Interface mutations in a minibinder against a bacterial helix-turn-helix domain protein

The starting design is an 87-residue minibinder that rests its first and third helices against a bacterial helix-turn-helix domain protein.

Target sequence: MTAADDHLNALFKALGDSTRRRIIDELSRRSRQSLFEIHTRVLQEYGVDLTRQAFSRHLSALEAAGVLVVEWQGTTKLHSLNTKPLVELRSGWLSKFGENE

Starting binder sequence: MSKKAERFLKSVQTYFNIDDNLEFISDEFKMSEETKEVFKIALELLRKTKTDEEFEKVSSLIIKLINAFDNGASDEEIKKILEDFLQ

Binder residues F8, V12, Y15 and I66 gather around the aromatic ring of target F36, and Y15 also reaches target L35, H39 and R52. Binder F16 and F29 lie against that arginine, which forms a salt bridge with binder D70. Binder S11 and T14 meet a patch spanning target H39 to D49, while binder N71 contacts target T75 and T76.

The structures and binding outcomes here are all predictions, with no measurements behind them. Each round mutates the template, meaning the best binder so far, and is compared with it.

In round 1, with S11A+T14V in place, predicted binding is stronger than for the starting design. Binder A11 stays against target T40 but gives up serine's hydrogen bond to target Q44, and binder V14 keeps threonine's contacts with target H39, L43 and D49. Both mutations remove a hydroxyl, which may suit the partly nonpolar surface around target L43. The pair is carried forward in the new template.

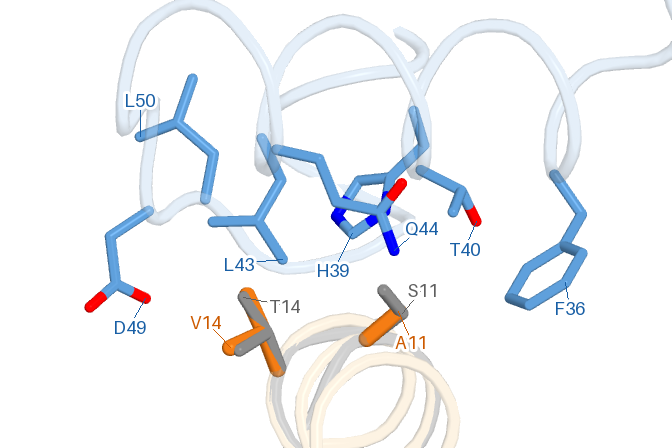
Binder S11A+T14V beside target H39, T40, L43, Q44 and D49, with old side chains gray, new ones orange and target residues blue. Each close-up shows one of several predicted models, with close polar atoms joined by dashes; the text follows the consensus of the predictions, so the two can differ.

For Y15F+I66V, in round 2, the computed result is much weaker binding. Binder F15 retains tyrosine's partners and its backbone hydrogen bond to target R52, and binder V66 still meets target F36. Binder E28 loses contact with target Q53, but this hardly explains so large a drop. The template is kept.

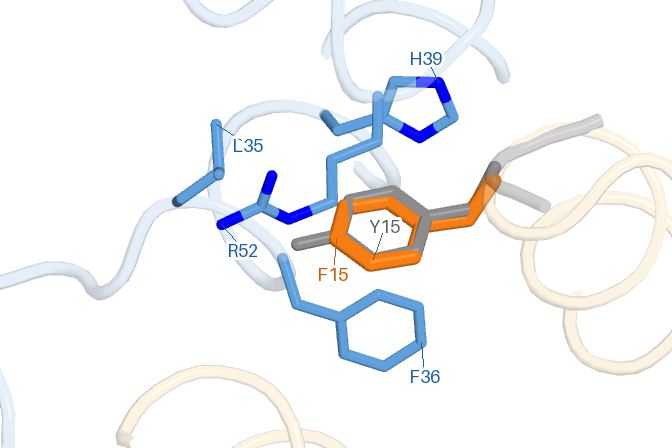
Binder Y15F among target L35, F36, H39 and R52.

Round 3 evaluates Y15H+N67Y+D70W, and the result is predicted to be a far looser binder than the template. No reliable bound arrangement emerges, so the new contacts are unknown. Tryptophan cannot reproduce the salt bridge from binder D70 to target R52, and two added rings may crowd helix 3, but the three effects cannot be separated.

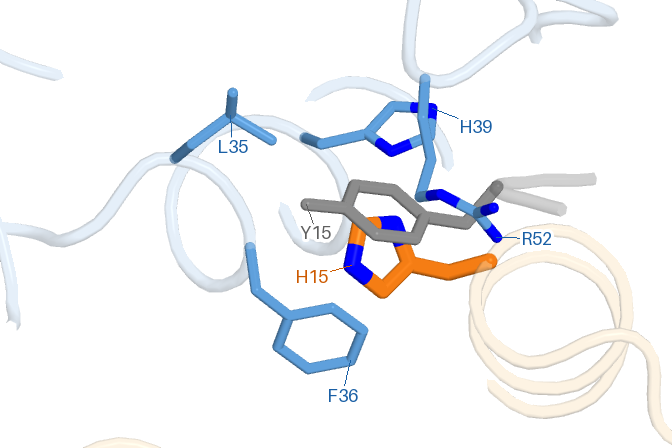
The site of binder Y15H, with target L35, F36, H39 and R52.

The round 4 variant, R7K+I63T, is predicted to preserve affinity. Binder K7 lacks arginine's hydrogen bond to target Q44, and the smaller T63 only grazes target F36, while binder N67 gains a hydrogen bond to target S34. The diminished contacts seem dispensable or compensated. Neither mutation is adopted in this round.

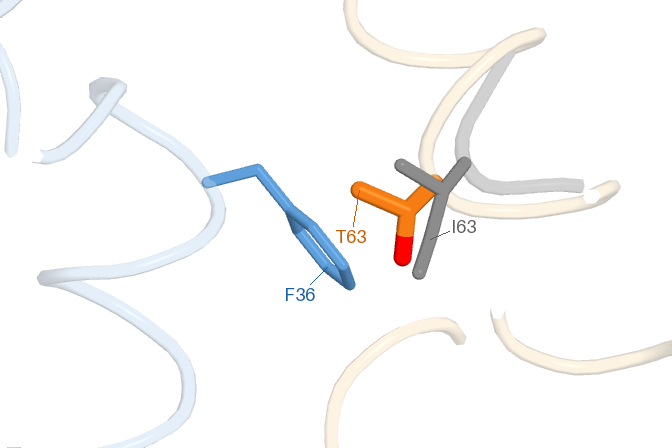
Binder I63T next to target F36.

In round 5, R7L+I66L is a predicted loss for binding. Binder L7 forfeits the hydrogen bond to target Q44, while binder L66 remains on target F36, which binder A11 now also touches. Since that bond disappears without a net cost in round 4, leucine's different branching at position 66 is a plausible cause, although a nonpolar residue at position 7 could also contribute.

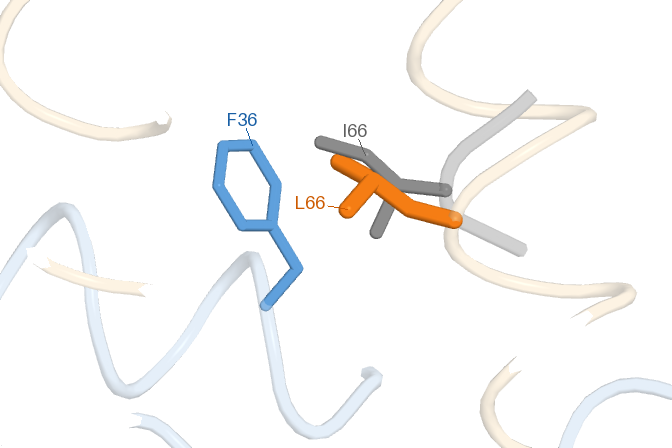
Binder I66L against target F36.

With I66Y+N67Y+D70E in place in round 6, modelled binding is weaker than for the template. Binder Y66 still contacts target F36, but binder E70 abandons the salt bridge with target R52 for hydrogen bonds to target T75 and T76, and binder Y67 also settles on T76. The binder shifts, gaining contacts at target Q44 and E45 while its F8 leaves target F36 and its V14 leaves target L43 and D49. The peripheral gains apparently do not repay these losses.

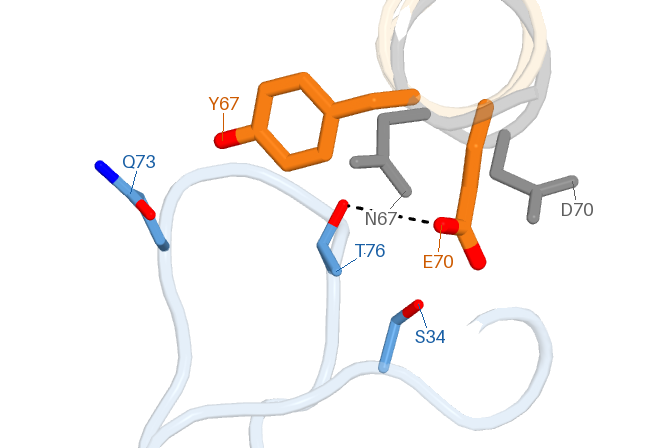
Binder N67Y+D70E near target S34, Q73 and T76, with the old binder laid onto the new pose.

Computation for I63T+I66M, in round 7, gives much weaker binding. Binder T63 only brushes target F36 and E37, whereas binder M66 keeps contact with F36. Because I63T is tolerated in round 4, suspicion falls on the long, flexible methionine, alone or in combination with it.

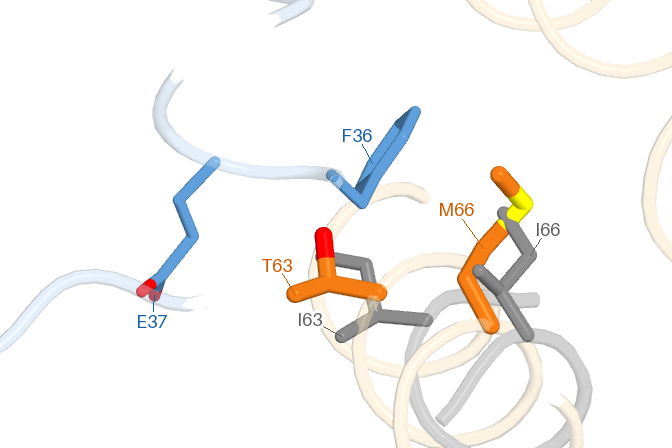
Binder I63T+I66M beside target F36 and E37.

Round 8 evaluates R7K+A11S, which is expected to bind about as tightly as the template. The hydrogen bond to target Q44 is lost at binder position 7 and restored at position 11, so one may offset the other. Tolerance of serine also hints that T14V matters more than S11A in round 1, though neither is tested alone. The template is unchanged.

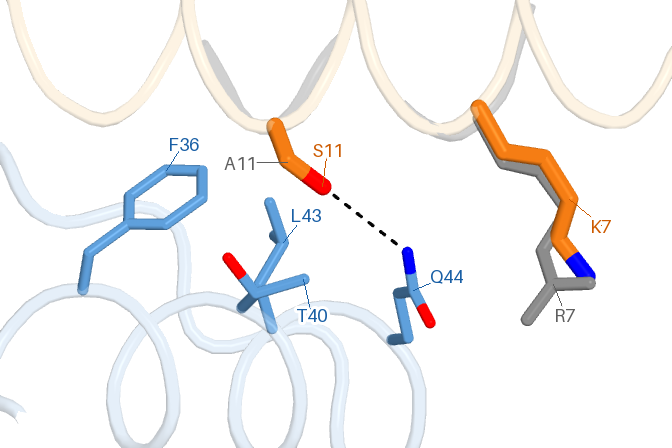
Binder R7K+A11S near target F36, T40, L43 and Q44.

The round 9 variant, Y15H+I63T+I66A, is predicted to enhance affinity greatly. Binder H15 keeps tyrosine's contacts with target L35, F36, H39 and R52, but hydrogen bonds to H39 instead of the R52 backbone. Binder T63 lies against target F36 and E37, and binder A66 still touches F36. Elsewhere, binder F16 reaches target F36 and binder A11 gains target L43 and Q44, while binder V14 loses target H39 and D49 and binder E28 loses target Q53.

Three smaller side chains may together let the helices settle differently around target F36. The credit belongs to the combination, since Y15H and I63T each appear earlier with other partners and no improvement. All three mutations enter the template.

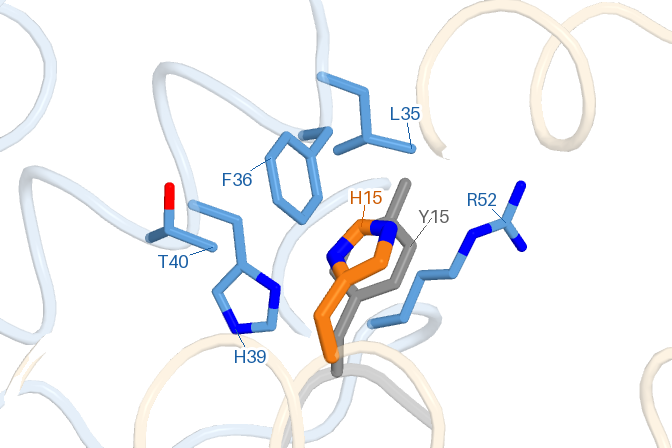
Binder Y15H among target L35, F36, H39, T40 and R52.

In round 10, F16V+F29Y+N71L is a computed loss for binding against this new template. Binder V16 no longer reaches target F36, and binder Y29 has only a glancing contact with target R52. Binder L71 rests on target W72 and T76 but cannot make asparagine's hydrogen bond to the backbone of target K77. Any of these losses could contribute.

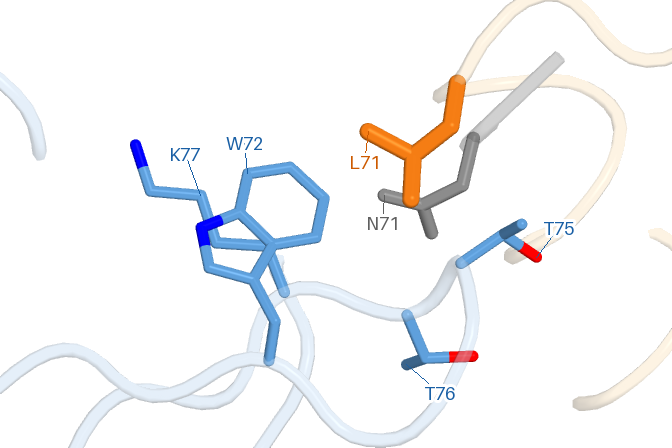
Binder N71L beside target W72, T75, T76 and K77.

With F29Q+A66H in place in round 11, predicted binding is far weaker than for the template. The binder cannot be placed on the target with confidence. Histidine may be too bulky where alanine meets target F36, and glutamine removes the aromatic face lying against target R52, but both explanations are conjecture.

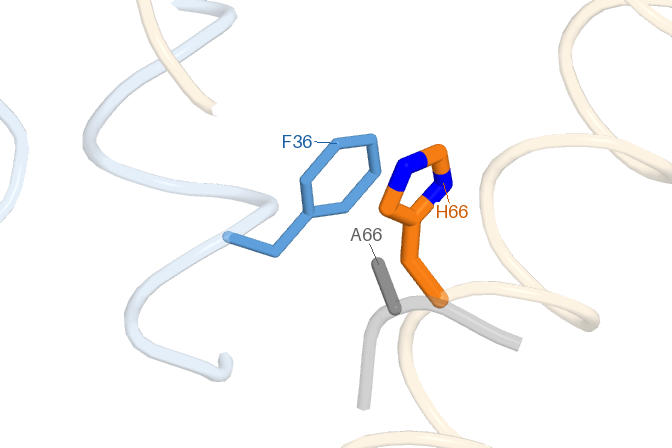
The site of binder A66H, with target F36.

For R7L+H15W+N67H, in round 12, the computed result is much weaker binding. Binder W15 keeps histidine's neighbors but exchanges the hydrogen bond to target H39 for a backbone one with target R52. Binder L7 loses its bond to the backbone of target Q44, while binder H67 preserves one to target S34. Despite additions such as a salt bridge from binder K10 to target D49, binder A11, V14 and F16 lose target Q44, L43 and F36, respectively. The large indole may be displacing helix 1.

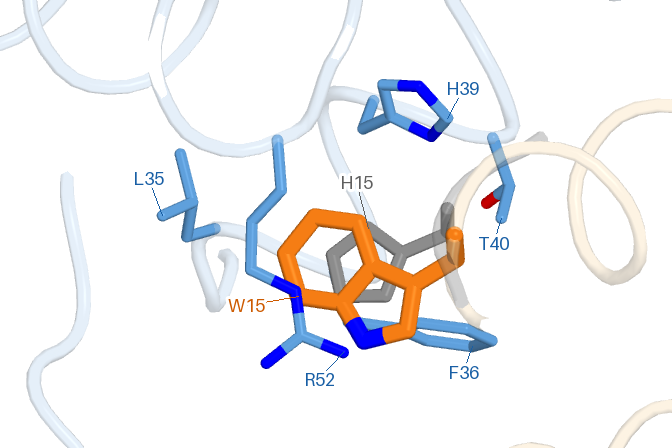
Binder H15W among target L35, F36, H39, T40 and R52.

Round 13 evaluates R7L+A11L+E28W, giving what is modelled as a far looser binder than the template. There is no dependable structure of the complex to inspect. In the template, binder A11 sits against target T40, L43 and Q44, where leucine may lack room, and binder R7 donates a hydrogen bond that a leucine side chain cannot. The role of E28W is unclear.

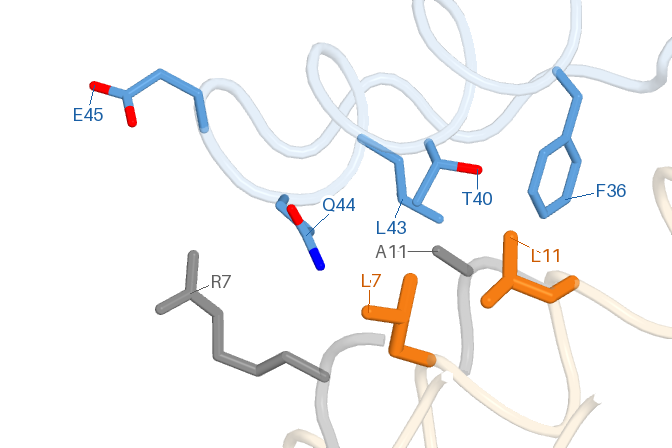
The sites of binder R7L+A11L, with target T40, L43, Q44 and E45.

The round 14 variant, V14T+A66I, is predicted to lower affinity sharply. Both mutations restore starting residues, and binder T14 and I66 still touch target L43 and F36, respectively. However, the contacts gained in round 9 by binder A11 and F16 disappear. This fits the idea that alanine at position 66 permits that arrangement, although the hydroxyl returning at position 14 may also matter.

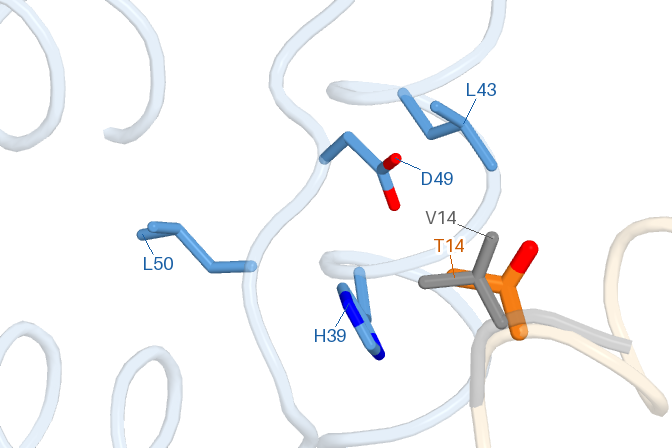
Binder V14T near target H39, L43, D49 and L50.

In round 15, V14W+A66V is a large predicted loss for binding. Binder W14 spreads over target H39, T40, L43 and D49 and hydrogen bonds to D49, while binder V66 stays on target F36. Yet binder A11 again loses target L43 and Q44, and binder F16 moves from target F36 to R52. The parallel with round 14 suggests that a branched residue at position 66 disturbs this template, though position 14 changes both times.

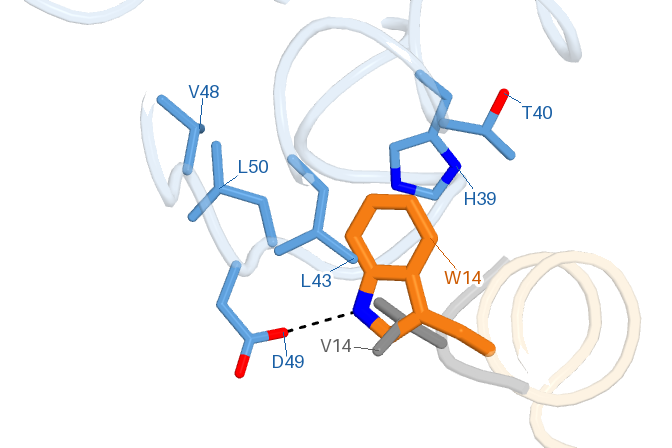
Binder V14W near target H39, T40, L43 and D49.

With H15E+F29W+D70M in place in round 16, binding is expected to be far weaker than for the template. No trustworthy pose is found. Methionine removes the charge that pairs with target R52, and glutamate would bring a charge beside the nonpolar target L35 and F36. Either could be costly, as could the larger ring at binder position 29.

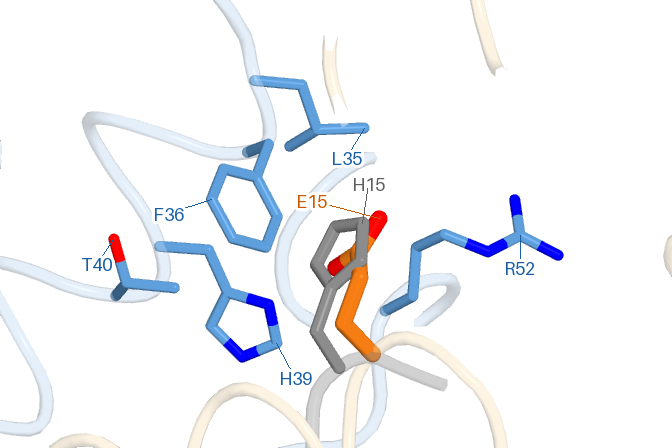
The site of binder H15E, with target L35, F36, H39 and R52.

Computation for V12S+F16V, in round 17, gives much weaker binding. The placement of the variant is uncertain, but both original residues touch target F36 in the template. A polar serine and a shorter valine probably strip away part of the nonpolar cover around that ring.

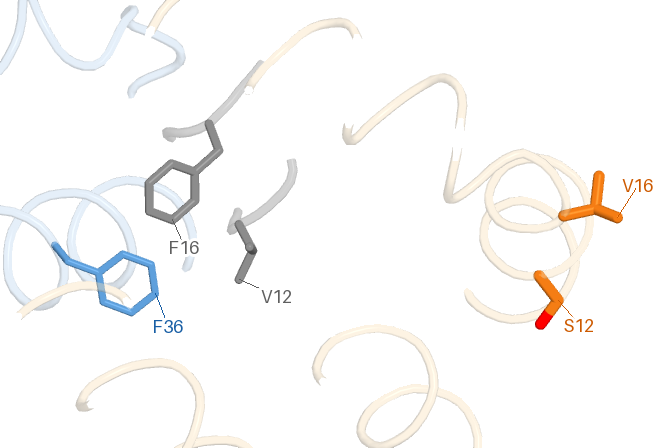
Binder V12S+F16V near target F36, with the variant laid onto the template's pose.

Round 18 evaluates A11L+I62V+N71L, and the result is predicted to be a far looser binder than the template. Binder L11 retains target T40, L43 and Q44, while binder V62 loses a marginal contact with target F36. Binder L71 lies on target W72, T76 and K77 without the hydrogen bond to the K77 backbone. That missing bond or crowding at position 11 may contribute, but the contacts do not readily explain the size of the drop.

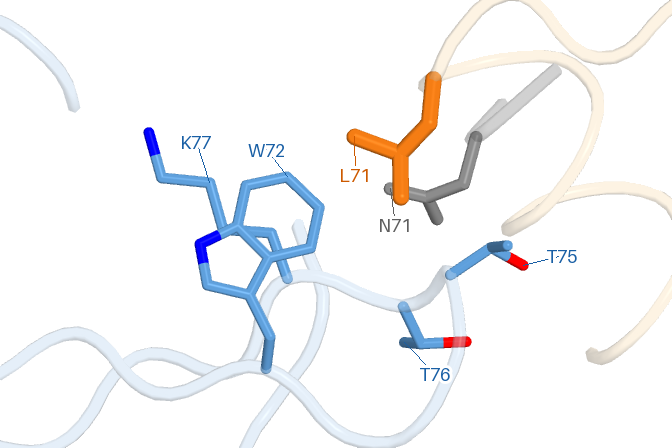
Binder N71L next to target W72, T75, T76 and K77.

The best design overall is the round 9 template, which carries S11A+T14V+Y15H+I63T+I66A. Its interface is modelled with confidence, and it is predicted to bind far more strongly than the starting design.

Final binder sequence: MSKKAERFLKAVQVHFNIDDNLEFISDEFKMSEETKEVFKIALELLRKTKTDEEFEKVSSLITKLANAFDNGASDEEIKKILEDFLQ

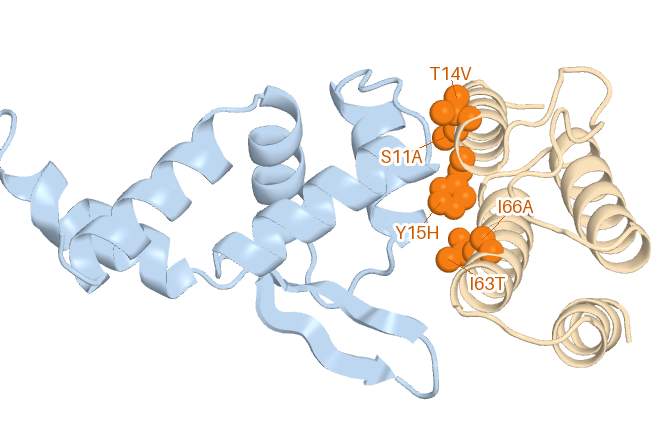
The final complex, with the target pale blue, the binder pale orange and side chains that differ from the start as orange spheres.

The predictions favor a binder that fits closely around target F36, using nonpolar F8, V12 and F16 together with the small T63 and A66. They favor histidine at binder position 15, hydrogen bonded to target H39, when it accompanies those two small residues. Along target T40, L43 and Q44, the compact, nonpolar binder A11 and V14 do well, although serine at position 11 and lysine at position 7 are tolerated in an earlier template.

Around this center, the favored design holds target R52 with an aspartate at binder position 70 and a phenylalanine at position 29. Its asparagines at positions 67 and 71 hydrogen bond to target S34 and the K77 backbone, respectively.

The predictions argue against enlarging binder A66, placing bulky residues at positions 11, 14 or 15, trimming V12 and F16, and giving up the polar interactions of D70 and N71. Because every mutation is tested alongside others, these preferences are inferences from combinations. Across them, extra contacts at the rim do not appear to compensate for a disturbed fit around target F36.